Student: The target is a YchJ family protein from Catenovulum sediminis, possibly just one domain of it, and the binder is a nanobody.

Target: MENCPCCSGLKFKDCCADKISRKNPAQTPLELMRARYSAYAVKDIDFLVFSQDSRTHSGNIRQEIVDFANAVKFIKLEIHNHQHDNETQGHVNFSAYYASNGQIHRLTENSQFIFKDGEWFYLSGDTDFSTLKINRNETCPCGSGKKFKRCCANK

Starting nanobody: QVQLQESGGGLVQAGGSLRLSCAASGSEFIIVRMGWYRQAPGKLRELVAAISLFGTTDYADSVKGRFTISRDNAKNTVYLQMNSLKAEDTAVYYCNAAEMRLFQPRDYWGQGTQVTVSS

Backbone model:
Amino acid sequence: MENCPCCSGLKFKDCCADKISRKNPAQTPLELMRARYSAYAVKDIDFLVFSQDSRTHSGNIRQEIVDFANAVKFIKLEIHNHQHDNETQGHVNFSAYYASNGQIHRLTENSQFIFKDGEWFYLSGDTDFSTLKINRNETCPCGSGKKFKRCCANK
Amino acid sequence: QVQLQESGGGLVQAGGSLRLSCAASGSEFIIVRMGWYRQAPGKLRELVAAISLFGTTDYADSVKGRFTISRDNAKNTVYLQMNSLKAEDTAVYYCNAAEMRLFQPRDYWGQGTQVTVSS
């Protein structure tokens, strides 16, 4: 059994799998955010398109999601803050980390979520992006406990 | 807003070569995929070639072995080397770029450059 990509500490089958399949849909903005992150990691494009509110769909949303999911390898998710503004709106502030060509990139977003028709949907977010400088002998930021040179530096 | 500037199109005889280039500017994020699509009169726009930030390429079957895509990540510029051109390659070629955003990825499109292959 694999650990959930969303870094909750649970196995995927006990965390995001049922949210992505919608057998047990996300009941909070945080649960949906974790499920969407995990869906990027496992490349469940249908769930990602479905779970984004149509008001913020582009005409090319599926291809945009595919391009991003294929371009990066996700290594870590950090939740900074999450809250319900009211019964139908909420926010999650998080950072996603991914490896590419021996570098670690950090994407930080304050995401807005809306509840409608019994399910949560991603609406939009304010995003910031940076690339981290990591010494090869430093502990890898993915949380493996390995040095960077023996872990994500090879990705 | 990302702006895409294509260049390098034109008229060429069959069997000839052209090199297209497309520079992206105005991105506040990273461009994770760039590529070229083409549209002939009366046809749907179709993928020609794409290349990821990490060098992974995708080619239409009709251009494999004749076209080569490459990119300069420092300049956010993509190139399409088109060799052994055929009349069927005549089309408007559109640059495409995908900007990295985890939950709001965006595609951008150039205005297009005409490629005409004469016999």

Where do they meet?

Tutor: On target helices bearing Tyr40, Glu64, Asp67 and Phe68, and strands bearing Phe94, Tyr122 and Phe129. Numbering is sequential along each chain, not an antibody scheme. All structures and outcomes here are computed, with no experimental check. Mutations are always in the binder; the residues they contact are the target's.

Student: The first trial is L102Y+F103T, in CDR3. Leu102 lies against Tyr40, Phe68 and Phe94, and Phe103 against Met33, Arg36 and Tyr122. Does this reduce affinity?

Tutor: Yes, predicted affinity falls, and no reliable pose emerges. Tyrosine may crowd this largely hydrophobic patch, or threonine underfill it.

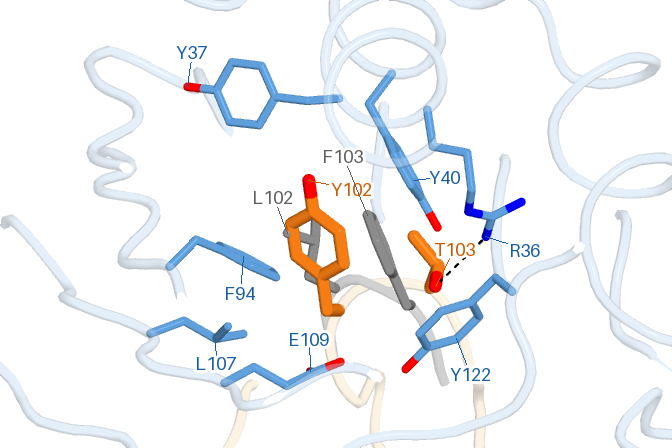
L102Y+F103T near target Tyr40, Phe94 and Tyr122, with old side chains gray, new ones orange and target residues blue. Here and below, any dashes link polar atoms that lie close in one sampled model; only those that persist from model to model count as bonds in the text.

Student: Next is V32E+R106K. CDR1's Val32 touches Ala71; CDR3's Arg106 has no stable partner. What's the effect?

Tutor: Negative, as predicted, with placement uncertain. Glutamate near the target's acidic Asp67 is a plausible cause, though it isn't tested alone.

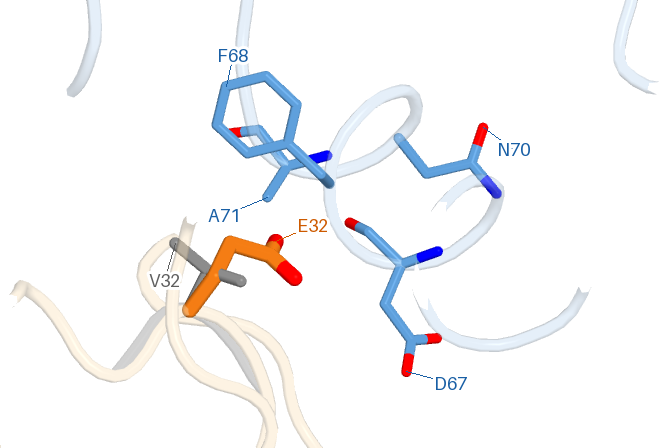
V32E, overlaid on the earlier pose, near target Asp67, Phe68 and Ala71.

Student: Were the binder to carry I30M+V32Y, changing CDR1's contacts with Phe129 and Ala71 respectively, how would it fare?

Tutor: Likely worse than the parent sequence, our running best. The docking is unresolved; perhaps tyrosine is too bulky beside the target helix.

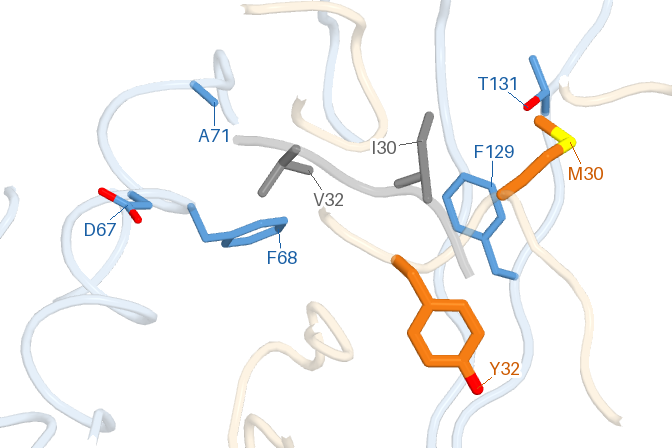
I30M+V32Y near target Phe68, Ala71 and Phe129.

Student: CDR1's Arg33 forms a salt bridge with Asp67, and CDR2's Phe54 rests on Ala71, Ser100 and Asn101. Does R33E+F54A leave binding intact?

Tutor: No, it impairs predicted binding and leaves the pose in doubt. Charge reversal could repel the target's Asp67, while alanine gives up the ring's packing.

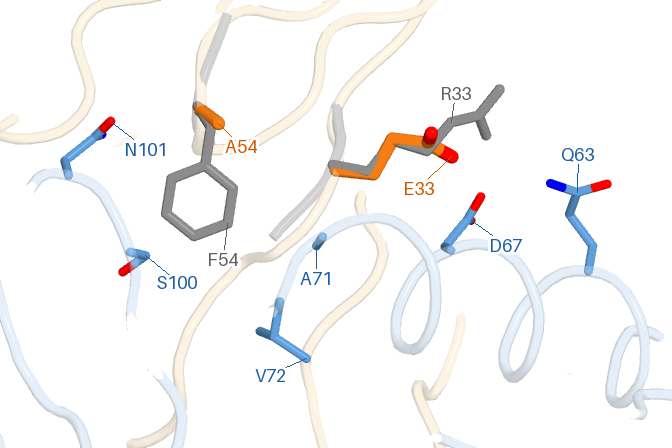
R33E+F54A, overlaid on the earlier pose, near target Asp67, Ala71 and Ser100.

Student: Weaker or stronger with R33H+F54V, replacing that same salt bridge and ring?

Tutor: Weaker in the prediction, with no settled arrangement. Histidine is short and mostly neutral, and valine is small, so either lost interaction could explain both trials.

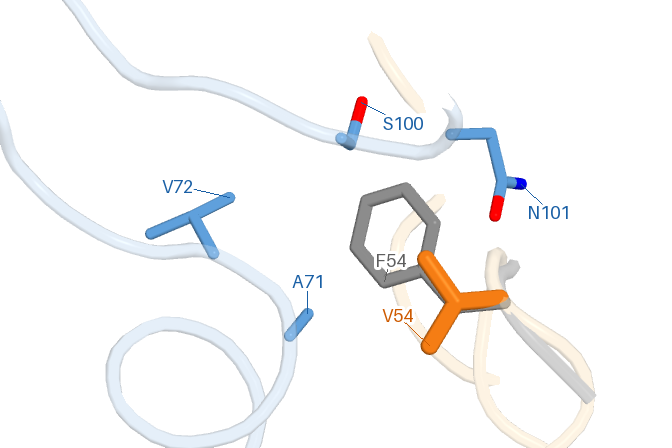
F54V, overlaid on the earlier pose, near target Ala71, Ser100 and Asn101.

Student: V32A+D107Y changes the Ala71 contact and CDR3's Asp107, which sits near the like-charged Glu64 and Asp67. Does it strengthen or weaken the complex?

Tutor: It's predicted to weaken it, and the pose becomes unreliable. Any relief from repulsion may be outweighed by trimming Val32 or adding tyrosine's bulk.

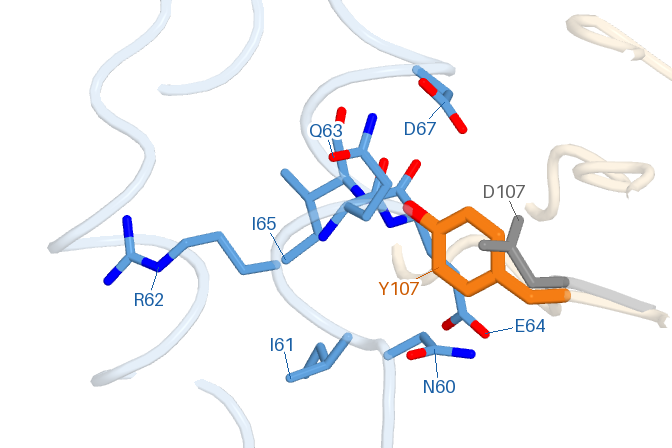
D107Y, overlaid on the earlier pose, near target Asn60, Glu64 and Asp67.

Student: CDR1's Phe29 lies along Thr127, Asp128 and Phe129, and Phe103 sits among Met33, Arg36 and Tyr40. Does F29W+F103R reduce affinity?

Tutor: Yes, computed affinity drops, without a trustworthy pose. Arginine would bring positive charge beside the target's Arg36, although the larger tryptophan could also contribute.

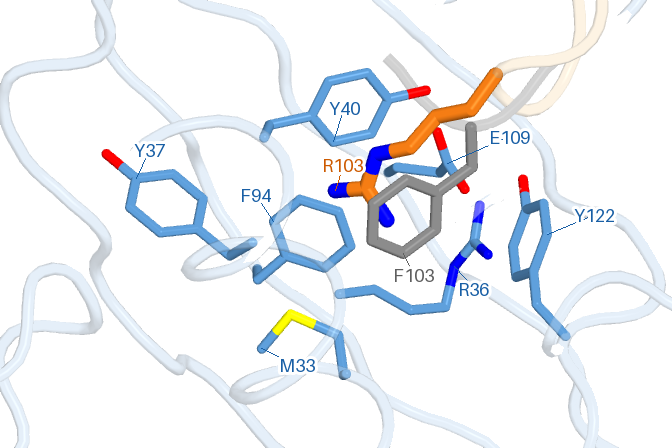
F103R near target Met33, Arg36 and Tyr40.

Student: CDR3's Ala98 only grazes Asp67. What's the effect of A98P?

Tutor: Negative, by prediction, with no clear docking. So small a contact hardly explains it; proline may distort the base of the loop.

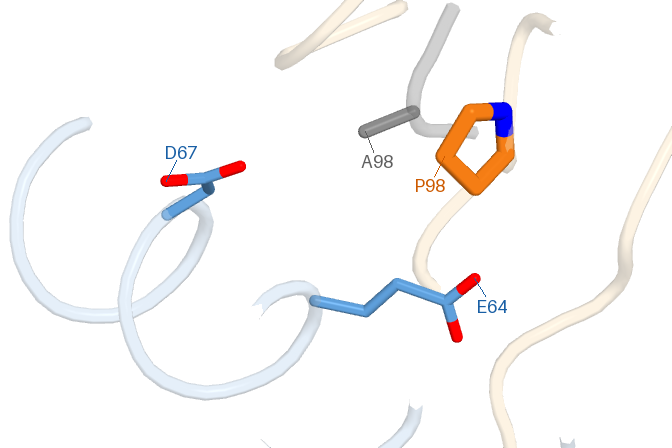
A98P near target Glu64 and Asp67.

Student: How would F103I alone fare, replacing the ring that meets Tyr40, Phe94 and Tyr122?

Tutor: Likely worse than the parent sequence, with placement unresolved. Hydrophobicity alone seems insufficient. A pocket favoring a flat aromatic ring would fit the threonine and arginine results too.

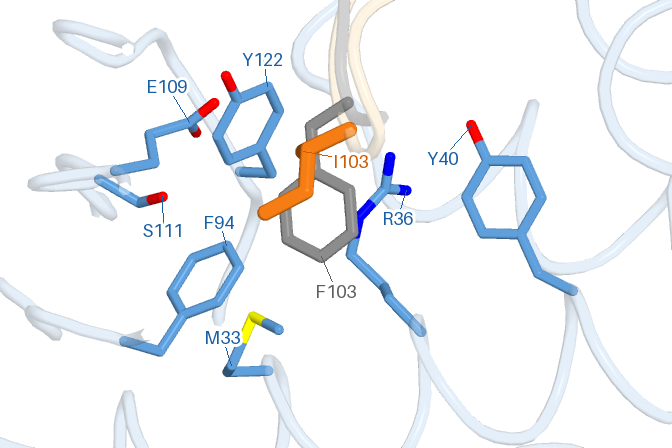
F103I near target Tyr40, Phe94 and Tyr122.

Student: Does V32S alone, at the Ala71 contact, leave binding intact?

Tutor: No, modelled binding suffers and the pose is uncertain. Small, polar serine probably cannot replace valine's nonpolar packing.

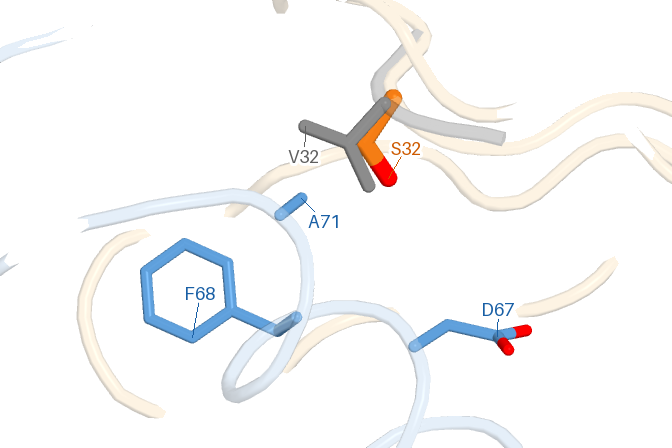
V32S, overlaid on the earlier pose, near target Asp67, Phe68 and Ala71.

Student: Weaker or stronger with V32M, at that same contact?

Tutor: Predicted weaker, again lacking a dependable pose. Smaller, larger and charged replacements all appear in poorer designs, suggesting that valine's compact, branched shape matters.

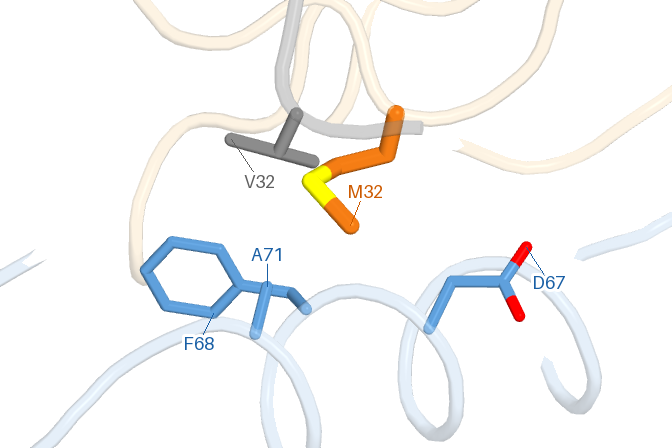
V32M near target Asp67, Phe68 and Ala71.

Student: Ala98 skims Asp67, while Leu102 contacts Tyr40, Phe68, Phe74, Phe94 and Leu107. Does A98K+L102M strengthen or weaken the complex?

Tutor: It's predicted to strengthen it, and becomes the parent sequence. Lys98 forms a salt bridge with Glu64. Met102 keeps the backbone hydrogen bond to Tyr40 and trades Phe94 and Leu107 for Tyr37 and Ala96. Charge pairing, a flexible fit among the rings, or both may help.

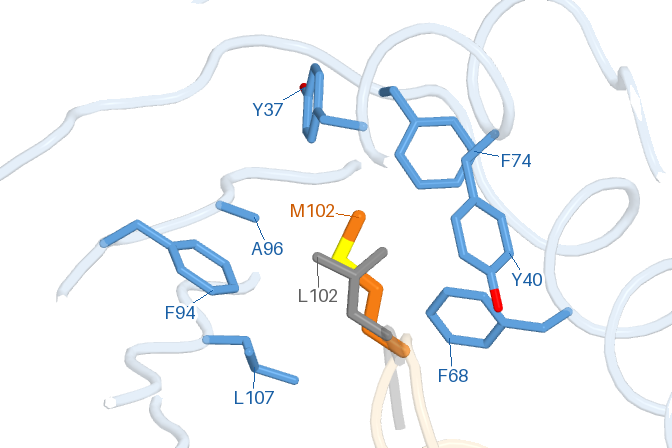
L102M near target Tyr37, Tyr40, Phe68 and Ala96.

Student: Does K98Y, replacing the lysine paired with Glu64, reduce affinity?

Tutor: Yes, predicted affinity falls sharply, and no convincing pose remains. Tyrosine adds bulk and cannot form the salt bridge, which suggests this acidic spot suits a slender, positive side chain.

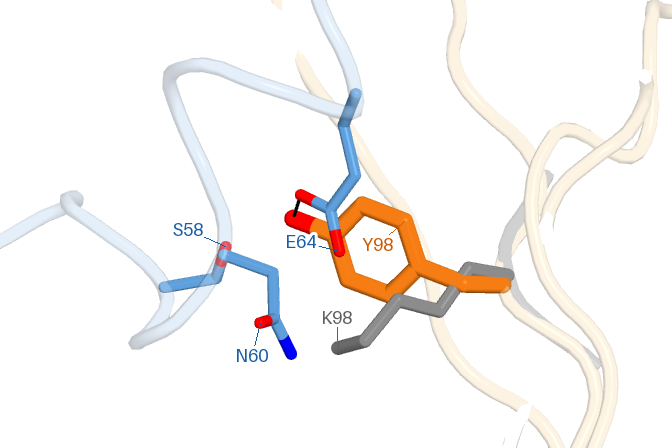
K98Y near target Ser58, Asn60 and Glu64.

Student: CDR1's Glu28 leans on Phe129. What's the effect of E28I?

Tutor: Strongly positive in the prediction, so it carries forward. Ile28 only brushes Phe129, but the binder's Arg33 gains a hydrogen bond to Asn60, and its Leu53 meets Asp67. The local contact doesn't explain the gain; losing a negative charge may let the binder seat differently.

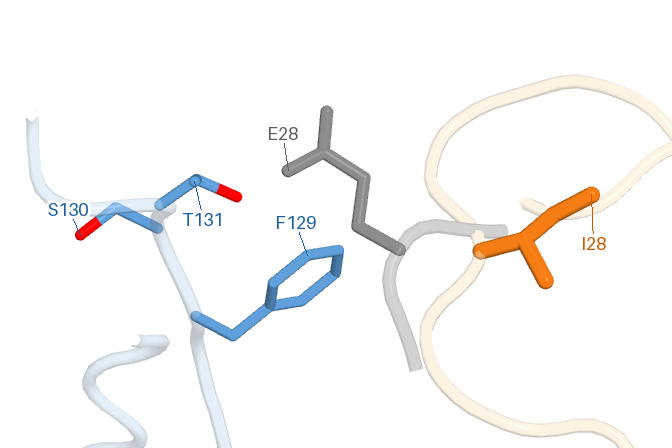
E28I near target Phe129, Ser130 and Thr131.

Student: CDR2's Ser52 hydrogen-bonds to Asp67. CDR3's Gln104 touches Ser124 and hydrogen-bonds to the Gly125 backbone. How would S52A+Q104N fare?

Tutor: Likely better than the parent sequence, which it replaces. Ala52 loses the hydrogen bond, just skimming Gln63 and Asp67. Asn104 keeps its bond and nestles against Gly125, while the binder's Met100 reaches Glu64. Smaller side chains may allow a closer fit, but neither is tested alone.

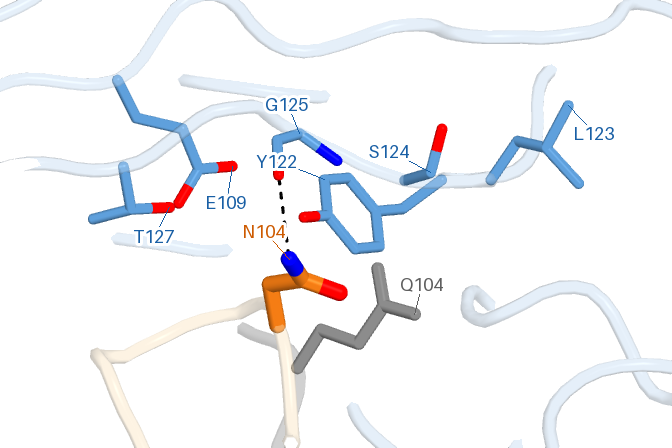
Q104N near target Ser124, Gly125 and Thr127.

Student: Ile28 lightly touches Phe129, and Asn104 bonds to Gly125. Does I28M+N104P leave binding intact?

Tutor: No, it's expected to impair binding. Met28 grazes Phe129 as before, while Pro104 just reaches Thr56. Elsewhere packing shifts, with the binder's Phe29 leaving Leu107 for Val72. Proline cannot donate the hydrogen bond to Gly125, a likely but unproven cause.

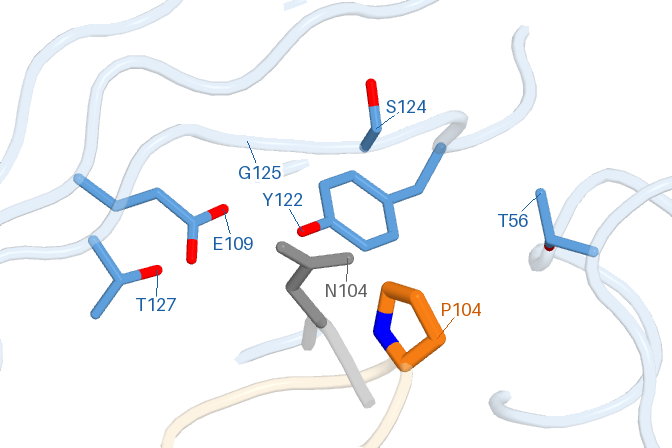
N104P near target Thr56, Ser124 and Gly125.

Student: Phe29 now sits among the target's Phe68, Tyr98, His105, Leu107 and Phe129, and Ala52 is close to Gln63 and Asp67. Weaker or stronger with F29P+A52V?

Tutor: Far weaker by prediction, with no credible pose. Proline probably empties that aromatic cluster and constrains CDR1, though valine might also crowd the target helix.

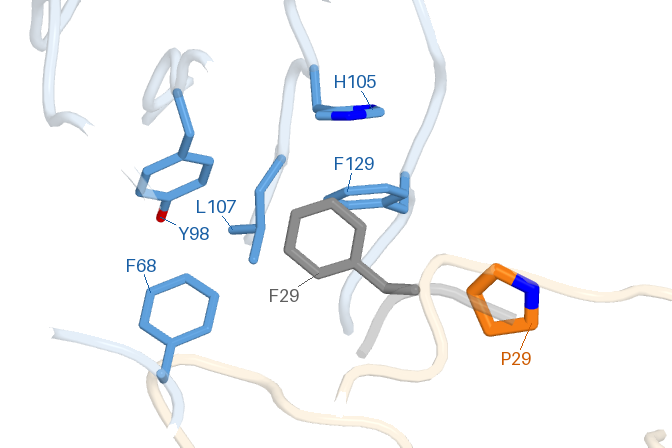
F29P near target Phe68, Tyr98, His105 and Phe129.

Student: CDR3's Arg101 lies across Leu107, Thr127 and Phe129, hydrogen-bonding to the Thr127 backbone. Met102 contacts the target's Tyr37, Tyr40, Phe68 and Tyr98. Does R101P+M102L strengthen or weaken the complex?

Tutor: It weakens the modelled complex. Pro101 touches only Thr127, without the hydrogen bond. Leu102 keeps its backbone bond to Tyr40 but exchanges Tyr37 for Phe94. Since leucine remains well packed, losing arginine seems the likelier cause, though the two aren't separated.

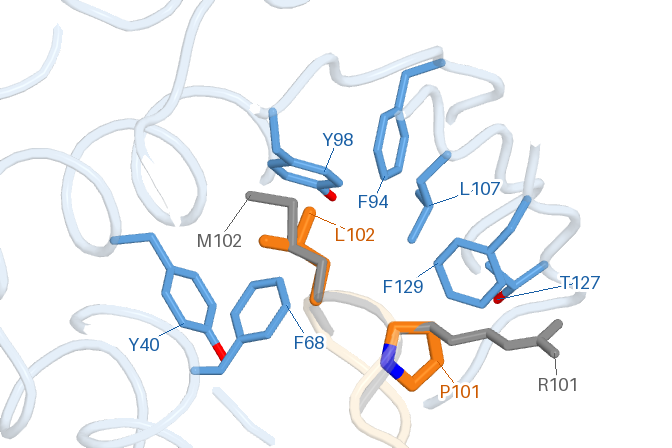
R101P+M102L near target Tyr40, Phe94, Thr127 and Phe129.

Student: Which design is best overall?

Tutor: The one carrying E28I+S52A+A98K+L102M+Q104N. It's predicted to bind far better than the start, with a confidently modelled interface.

Final nanobody: QVQLQESGGGLVQAGGSLRLSCAASGSIFIIVRMGWYRQAPGKLRELVAAIALFGTTDYADSVKGRFTISRDNAKNTVYLQMNSLKAEDTAVYYCNAKEMRMFNPRDYWGQGTQVTVSS

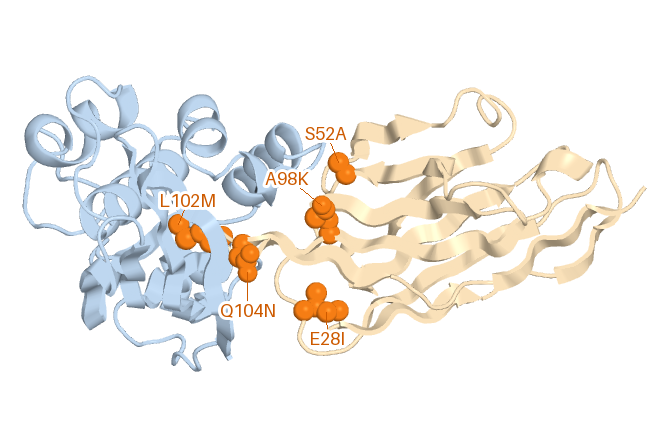
The whole final complex, with the target pale blue, the binder pale orange and side chains changed from the start as orange spheres.

Student: So what does this target want from a binder?

Tutor: The predictions favor a hydrophobic core: an aromatic ring at binder position 103 among Tyr40, Phe94 and Tyr122, methionine at 102 beside Tyr37 and Phe68, and phenylalanine at 29 against Leu107 and Phe129. Along the target's acidic helix, they favor compact valine at 32, lysine at 98 for Glu64, and keeping the binder's Arg33 and Phe54. Binder Arg101 and Asn104 supply hydrogen bonds to the target's backbone, and isoleucine is preferred over glutamate at 28.

They disfavor replacing Val32 or Phe103, and proline or tyrosine at 98. With less certainty, since these come from paired mutations, avoid proline at 29, 101 and 104, and new negative charge near the target's Asp67.